# Shaping a minibinder against Cytomitobacter thioredoxin

The target is thioredoxin from Cytomitobacter, or possibly one domain of it. Thioredoxins are small redox proteins that exchange disulfides through a pair of active-site cysteines.

Target sequence: MNVININQENLNKLESGLCVLDFWAQWCGPCLNFSPIFEQVAKESNDGVSFCKINIDEMSSISQNYNVRSIPTLVILKDGKEIDRKTGSMSAEDLQKWINSNID

Starting binder, 77 residues: MSLKEKFKAILEEYEDEFSPEEIEELAELLAEAKKNGFNEEAQEKMFEKFIESKDSESWIDRMGEMMKKLVEVRKNN

Backbone model:
């Protein structure tokens, strides 16, 4: 299992390495449709990238700190610093391309 | 009550965020959405209004509470 559900106990996972964050909520239809795509890309990805889901209803404080203004919102962190973001869902191919473009 | 009227009743609990005209428009948009959530236009309008509120530290929680009620109405209809 490559996808990490962020909570108060593991929030420090975001402080180091390359993380891809998926901000979502149970009431968000597009988020639910995107979830299996996010999980698929995570399973196909190497160990160098952490795939993290952040439920905005459970983790509202951190979601506000990232200025989440719509969901789904995807954020790439490198060593705790946001380096890119995208709003809306995307295909598995586009997600992989976007992540790869930020590794280099 | 129609689905629109049920949504309108919930939105009226949040009258500090929405004018009567906005409630009517949102209730119509919500009634048109069919699947596992609400259309993108409705979501954007809701986010915009809750972000604009002066209770910015808690706006996600307040919006989430409203959204859970709206989803429950849809599930029961």
């Amino acid at each position: 299992m490559n996808v990490i559900n962020i909570n108060q106990e593991n929030l420090n996972k975001l402080e180091s390495g390359l993380c891809v964050l998926d901000f979502w909520a149970q009431w968000c239809g597009p988020c639910l449709n995107f979830s299996p795509i996010f999980e698929q890309v995570a399973k196909e990805s190497n160990d160098g990238v952490s795939f993290c889901k952040i439920n905005i209803d459970e983790m509202s404080s951190i979601s506000q700190n990232y200025n989440v203004r719509s969901i789904p919102t995807l954020v790439i962190l490198k060593d705790g610093k946001e380096i890119d973001r995208k709003t809306g869902s995307m295909s598995a191919e586009d997600l992989q391309k976007w992540i790869n473009s930020n590794i280099d | 009550m129609s689905l629109k009227e049920k949504f309108k009743a919930i939105l009226e609990e949040y009258e500090d965020e929405f004018s009567p005209e906005e409630i009517e428009e949102l209730a119509e948009l919500l009634a048109e959405a069919k699947k596992n959530g609400f259309n993108e236009e409705a979501q954007e309008k809701m986010f915009e209004k809750f972000i604009e509120s002066k209770d910015s530290e808690s706006w996600i929680d307040r919006m989430g509470e409203m959204m859970k009620k709206l989803v429950e109405v849809r599930k029961n209809n």

The site on the target includes the stretch from Gln26 to Leu32, the loop residues Ile56 and Asp57, a helix bearing Ser60, Ser63 and Gln64, and a loop from Val68 to Pro72. The binder faces it mainly with helices 3 and 4.

All structures and binding outcomes here come from a model, and none has been measured. Each trial is compared with the parent, meaning the best design so far, and substitutions always refer to the binder.

## Helix 4 along the target's Trp27

Trial 1 makes p.Val71Leu in helix 4, where the valine rests against the target's Trp27. The substitution is predicted to make the binder more potent than the parent, and it is carried forward. Leucine keeps the Trp27 contact and also reaches the target's Gln26, so its extra length probably covers surface that valine leaves open.

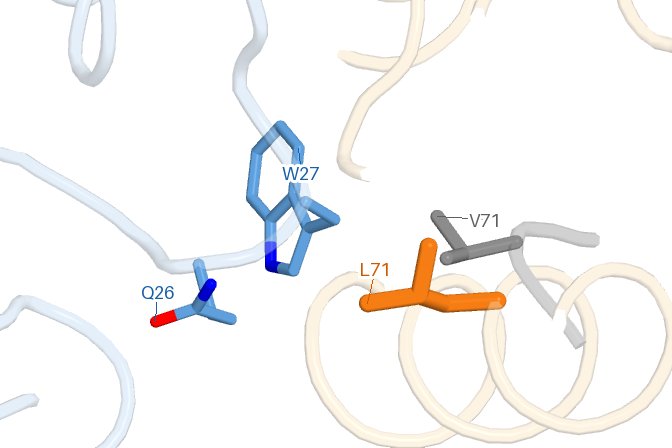
The p.Val71Leu substitution beside target Gln26 and Trp27, with the old side chain gray, the new one orange and target residues blue. The close-ups each come from a single predicted structure, whose polar contacts are dashed; only those that persist from model to model count as bonds in the text.

Trial 2 pairs p.Ser58Ala with p.Leu71Ile. The binder's Ser58, in a loop, grazes the target's Gln64, while its Leu71 lies against Gln26 and Trp27. In this model the pair leaves the binder worse at binding, and the parent stays. The variant cannot be placed reliably on the target. Isoleucine, branched near the backbone like valine, may lack leucine's reach, but losing the serine could also be responsible.

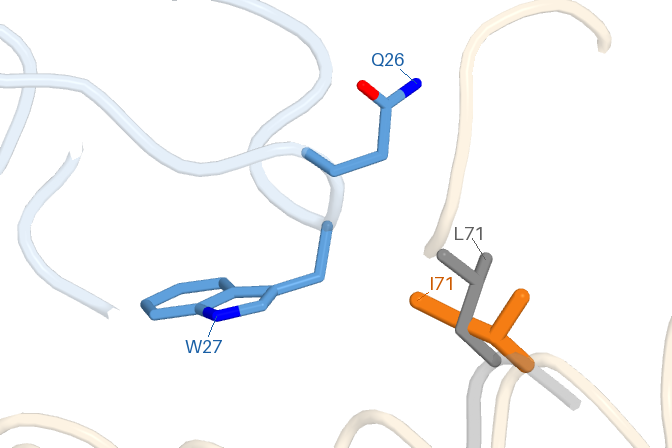
The p.Leu71Ile substitution with target Gln26 and Trp27.

Trial 3 makes p.Lys68Thr in helix 4, replacing a lysine that leans on the target's Asp57. In silico, affinity improves over the parent, and threonine is kept. It only brushes the target's Trp27 and Asp57, so new contacts hardly explain the gain. Perhaps a short side chain is cheaper to accommodate than a long, flexible, charged one.

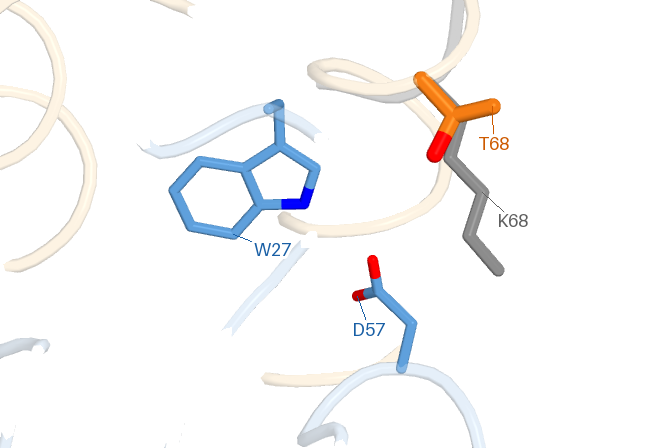
The p.Lys68Thr substitution with target Trp27 and Asp57.

Trial 4 makes p.Thr68Arg, replacing that threonine and its light contacts with Trp27 and Asp57. The prediction is that this hurts binding, so threonine stays. Arginine does lie against the target's Asp57 and forms a salt bridge with it. Both long, positive residues thus trail threonine, suggesting that charge pairing here does not repay the cost of immobilizing the side chain and stripping away its water.

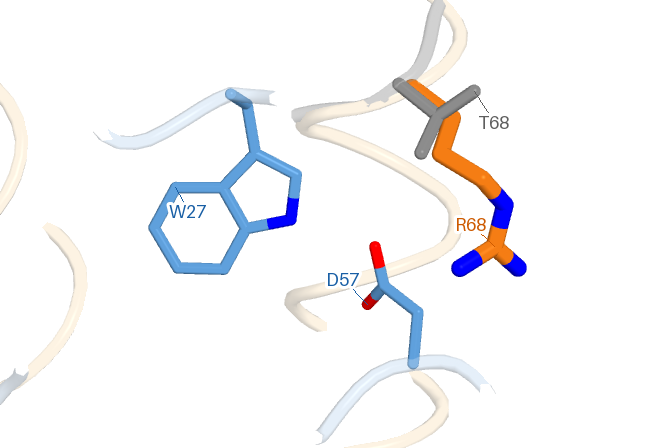
The p.Thr68Arg substitution with target Trp27 and Asp57.

Trial 5 combines p.Ser58His with p.Met67Leu. The serine skims the target's Gln64, and the methionine, in helix 4, sits against the target's Trp27. Together they are predicted to make the binder far less potent, and neither is kept. No dependable bound structure emerges. Leucine may fit the tryptophan ring poorly, or histidine may crowd the loop; the trial cannot separate these explanations.

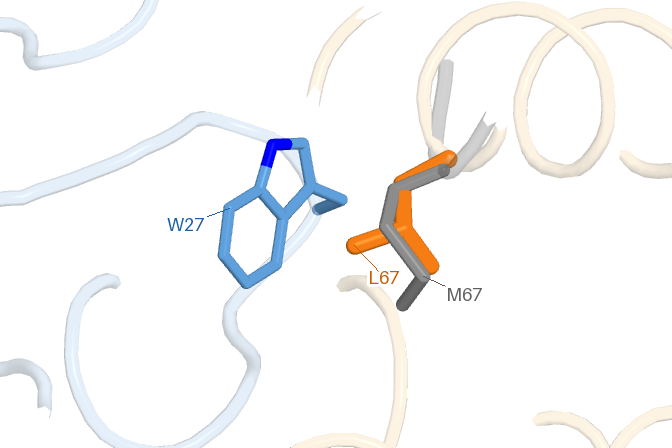
The p.Met67Leu substitution with target Trp27.

Trial 6 makes p.Ile60Val and p.Met67Pro, both in helix 4. The binder's Ile60 nestles among the target's Ile56, Ser60, Ser63 and Gln64, while Met67 meets Trp27. In this model the variant binds far worse, and the parent stands. Its position on the target is uncertain. Proline lacks the backbone NH that a helix needs, making it the natural suspect, although the smaller valine may also leave a gap.

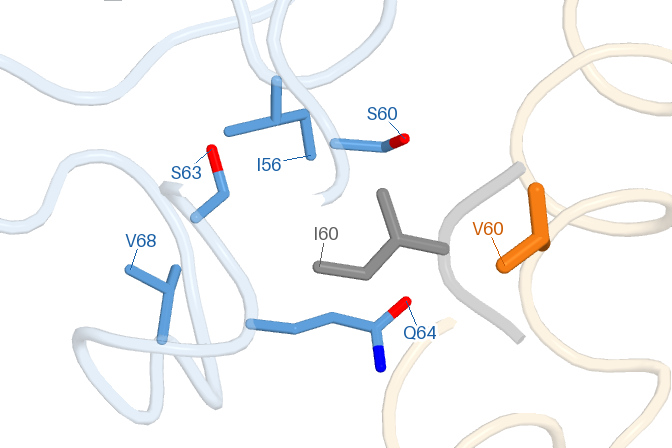
The p.Ile60Val substitution, laid onto the parent's pose, with target Ile56, Ser60, Ser63, Gln64 and Val68.

## The approach to helix 3, near the target's Pro30

Trial 7 combines p.Asn36Glu with p.Glu40Gln. The binder's Asn36, in a loop, rests on the target's Leu32, and its Glu40, in helix 3, just reaches Pro30. Computed affinity improves over the parent, and both are carried forward. Glu36 makes only glancing contact with the target's Gln26, Gly29 and Leu32. Gln40 settles against Pro30 and hydrogen-bonds to the backbone of the target's Ile71. A neutral amide is easier to bury than a carboxylate and can donate a hydrogen bond, which may explain the gain, though neither substitution is tested alone.

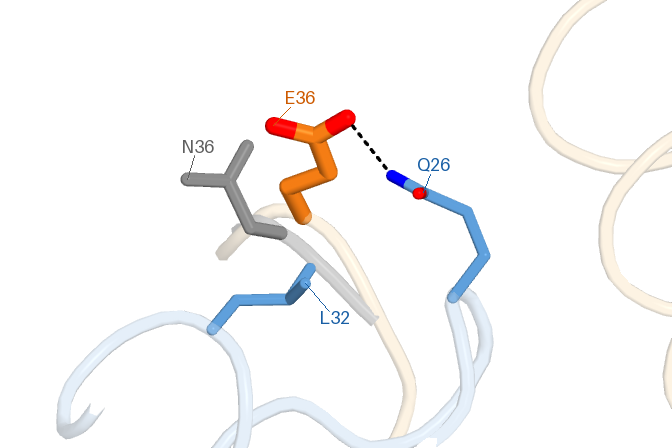
The p.Asn36Glu substitution with target Gln26 and Leu32.

Trial 8 makes p.Lys35Gly at a loop position with no lasting target contact. The change seems to help binding in the model, and it joins the parent. Glycine makes no lasting contact either, so the contacts offer no explanation. Its backbone freedom might let the loop turn more comfortably.

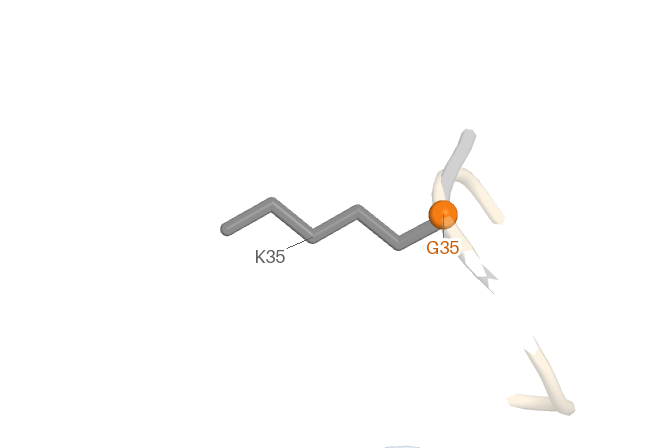
The p.Lys35Gly substitution, with no target residue close enough to be drawn.

## The central faces of helices 3 and 4

Trial 9 makes p.Met67Phe, replacing the methionine against the target's Trp27. This is predicted to make the binder less potent, so methionine stays. Phenylalanine still contacts Trp27, and elsewhere the binder's Glu36 gains contact with the target's Leu32. These contacts do not account for the decline. A rigid ring may simply conform to the tryptophan less well than a flexible methionine.

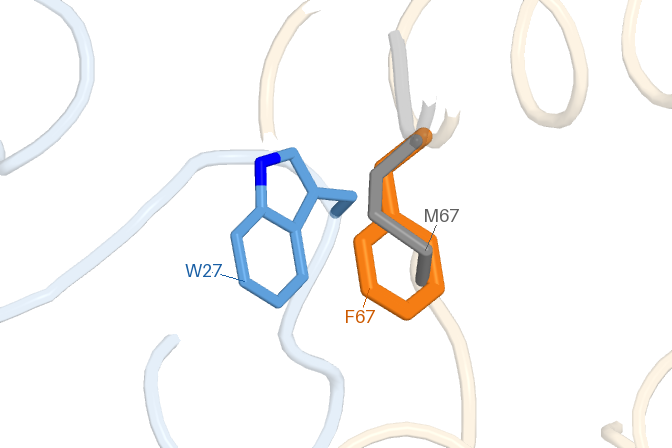
The p.Met67Phe substitution with target Trp27.

Trial 10 makes p.Gly64Arg in helix 4, where the glycine lies just within reach of the target's Trp27 and Asp57. In this model it leaves the binder far worse at binding, and it is dropped. The variant has no trustworthy placement. Having no side chain probably lets glycine bring the helix close to the target, an approach that arginine would disturb.

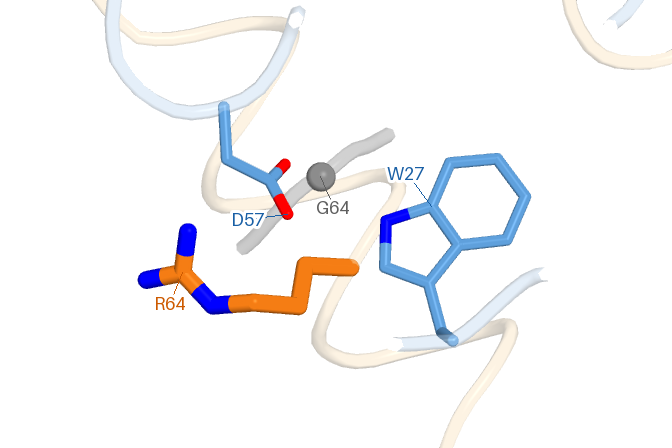
The p.Gly64Arg substitution with target Trp27 and Asp57.

Trial 11 pairs p.Gln40Arg with p.Phe47Leu in helix 3. Gln40 touches the target's Pro30 and bonds to its Ile71 backbone, while Phe47 spans the target's Trp27, Arg69, Ser70 and Ile71. In silico, affinity falls far below that of the parent, which is retained. The model finds no convincing complex. Arginine may not fit where the amide does, and leucine offers less surface than the aromatic ring, so either could be responsible.

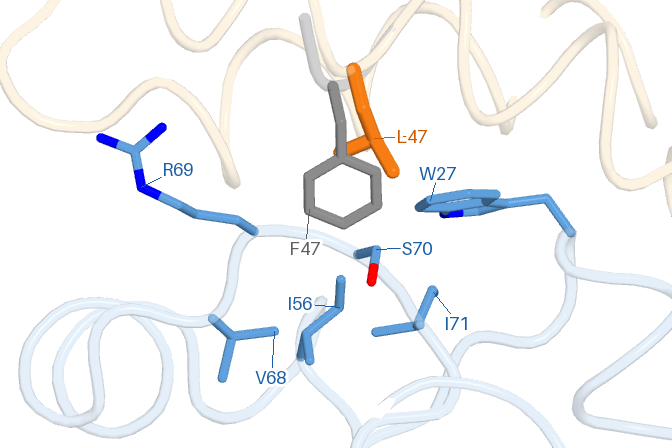
The p.Phe47Leu substitution with target Trp27, Ile56, Val68, Arg69, Ser70 and Ile71.

Trial 12 makes p.Ile60Leu and p.Arg62Thr in helix 4. Ile60 contacts the target's Ile56, Ser60, Ser63 and Gln64, whereas Arg62 has no persistent partner there. The pair seems not to matter for predicted binding, and the parent is unchanged. Leucine keeps Ile56, Ser63 and Gln64 and adds a backbone hydrogen bond to Gln64. However, it loses the target's Ser60, as does the binder's Asp61, which had hydrogen-bonded to it. Thr62 stays out of contact. The gains and losses plausibly cancel.

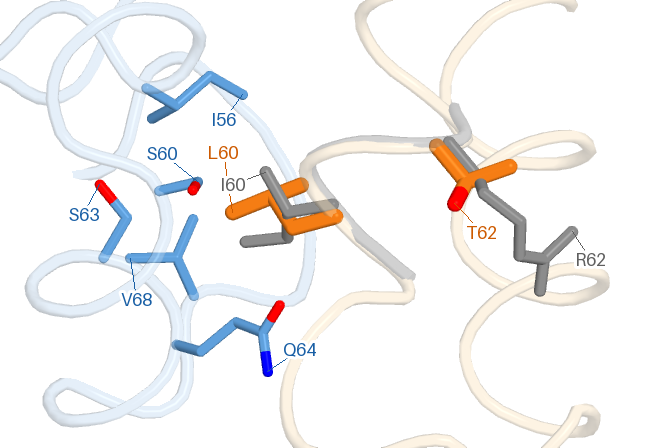
The p.Ile60Leu and p.Arg62Thr substitutions with target Ile56, Ser60, Ser63, Gln64 and Val68.

Trial 13 makes p.Met67Ile, again at the methionine lying on the target's Trp27. The substitution is expected to make the binder far less potent, and it is discarded. No reliable binding geometry is found. Since phenylalanine also falls short, and the variants containing leucine or proline fare badly, this position probably needs methionine's slender, unbranched shape as well as its hydrophobicity.

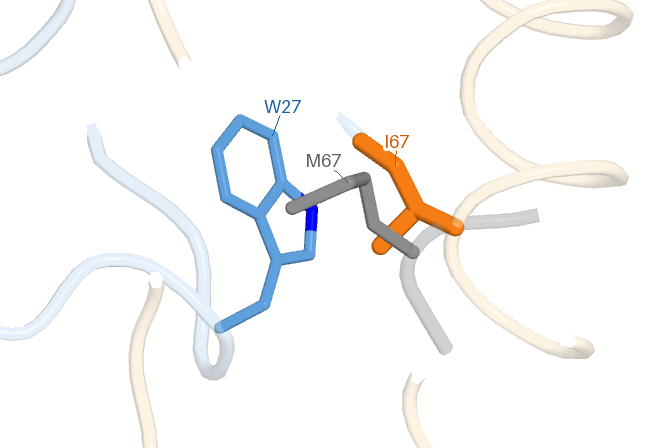
The p.Met67Ile substitution with target Trp27.

## Around the target's Cys28, Asp57 and Arg69

Trial 14 combines p.Asn39Ser with p.Gln43Val. The loop residue Asn39 brushes the target's Pro30. Gln43, in helix 3, touches the target's Trp27 and hydrogen-bonds to its Ile71 backbone. In this model the pair leaves the binder better at binding, and both are kept. Ser39 still only grazes Pro30, while Val43 gives up the hydrogen bond and sits against Trp27 and Cys28. A compact nonpolar group may suit this patch, especially as Gln40 already bonds to the target's Ile71, but the serine could contribute too.

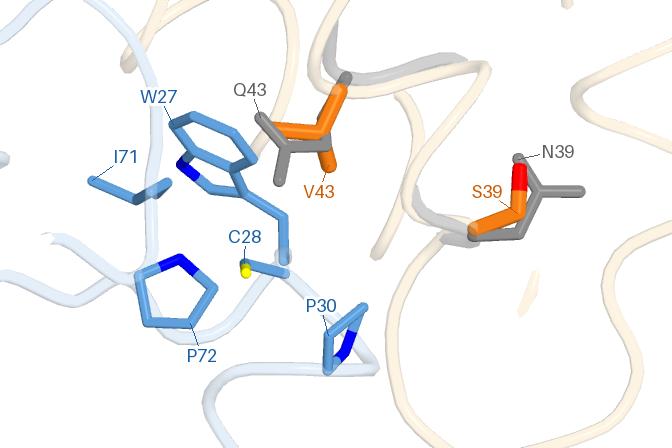
The p.Gln43Val and p.Asn39Ser substitutions with target Trp27, Cys28, Pro30, Ile71 and Pro72.

Trial 15 makes p.Asp61Glu and p.Gly64Arg in helix 4. Asp61 hydrogen-bonds to the target's Ser60, and Gly64 skims its Trp27 and Asp57. Computed affinity declines sharply, so the parent stays. Arg64 lies against Asp57 and forms a salt bridge, but Glu61 loses the Ser60 bond and merely grazes the target's Gln64. The binder's Ser56 also loses its backbone hydrogen bond to Gln64. Arginine alone is already very costly in trial 10, and it may be pushing helix 4 out of position.

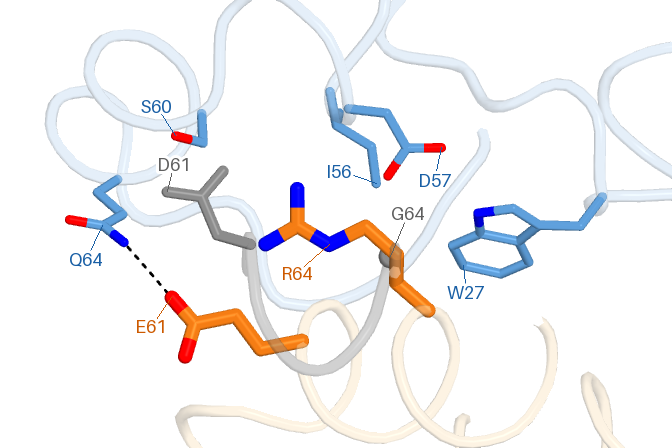
The p.Gly64Arg and p.Asp61Glu substitutions with target Trp27, Ile56, Asp57, Ser60 and Gln64.

Trial 16 pairs p.Ile51Asp with p.Gly64Arg. Ile51, in helix 3, rests on the target's Arg69, and Gly64 lies lightly against Trp27 and Asp57. The prediction is that the pair hurts binding badly, and neither is kept. Asp51 retains the Arg69 contact and adds a salt bridge, while Arg64 touches Asp57. Elsewhere, the binder's Phe47 loses the target's Val68, and its Ser56 and Trp59 both lose Gln64. These scattered losses again suggest displacement by arginine, which leaves the aspartate's own effect unknown.

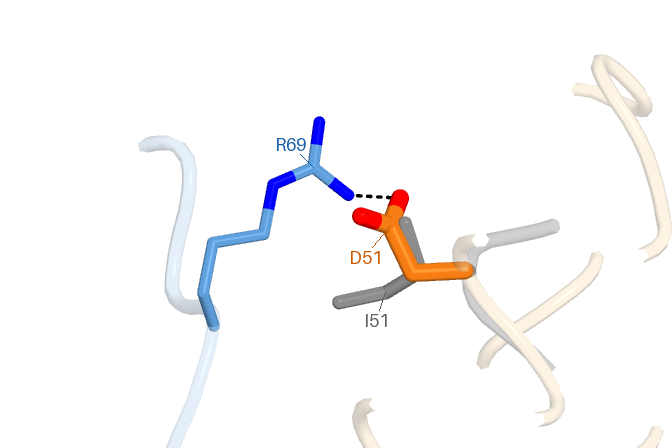
The p.Ile51Asp substitution with target Arg69.

## The assembled interface

The best design is the one from trial 14. It carries p.Lys35Gly, p.Asn36Glu, p.Asn39Ser, p.Glu40Gln, p.Gln43Val, p.Lys68Thr and p.Val71Leu. It is predicted to bind far better than the starting binder, and its interface is modelled with confidence.

Final binder: MSLKEKFKAILEEYEDEFSPEEIEELAELLAEAKGEGFSQEAVEKMFEKFIESKDSESWIDRMGEMMTKLLEVRKNN

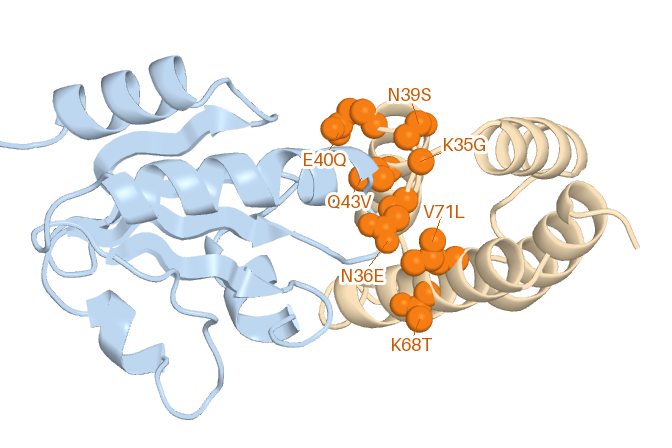
The whole final complex, with the target pale blue, the binder pale orange and side chains that differ from the start shown as orange spheres.

The predictions favor a binder that surrounds the target's Trp27 with nonpolar side chains, here Phe38, Val43, Phe47, Met63, Met67 and Leu71. Shape matters: methionine is preferred at binder position 67, and leucine outdoes valine at 71. The binder's Phe47 also covers the target's loop from Val68 to Ile71, with Ile51 beside it on Arg69. At binder position 60, isoleucine or apparently leucine serves against the target's Ile56, Ser63 and Gln64, and Trp59 adds contact with Gln64.

The favored polar contacts are mostly hydrogen bonds. The binder's Phe38 pairs backbone to backbone with the target's Trp27 and Gly29, Gln40 bonds to the target's Ile71 backbone, Ser56 to its Gln64, and Asp61 to its Ser60. None of these is tested in isolation.

Facing the target's Asp57, the predictions favor small residues: glycine at binder position 64 and threonine at 68. They argue against arginine at either position, even when it forms a salt bridge, and against branched, aromatic or helix-breaking replacements for Met67.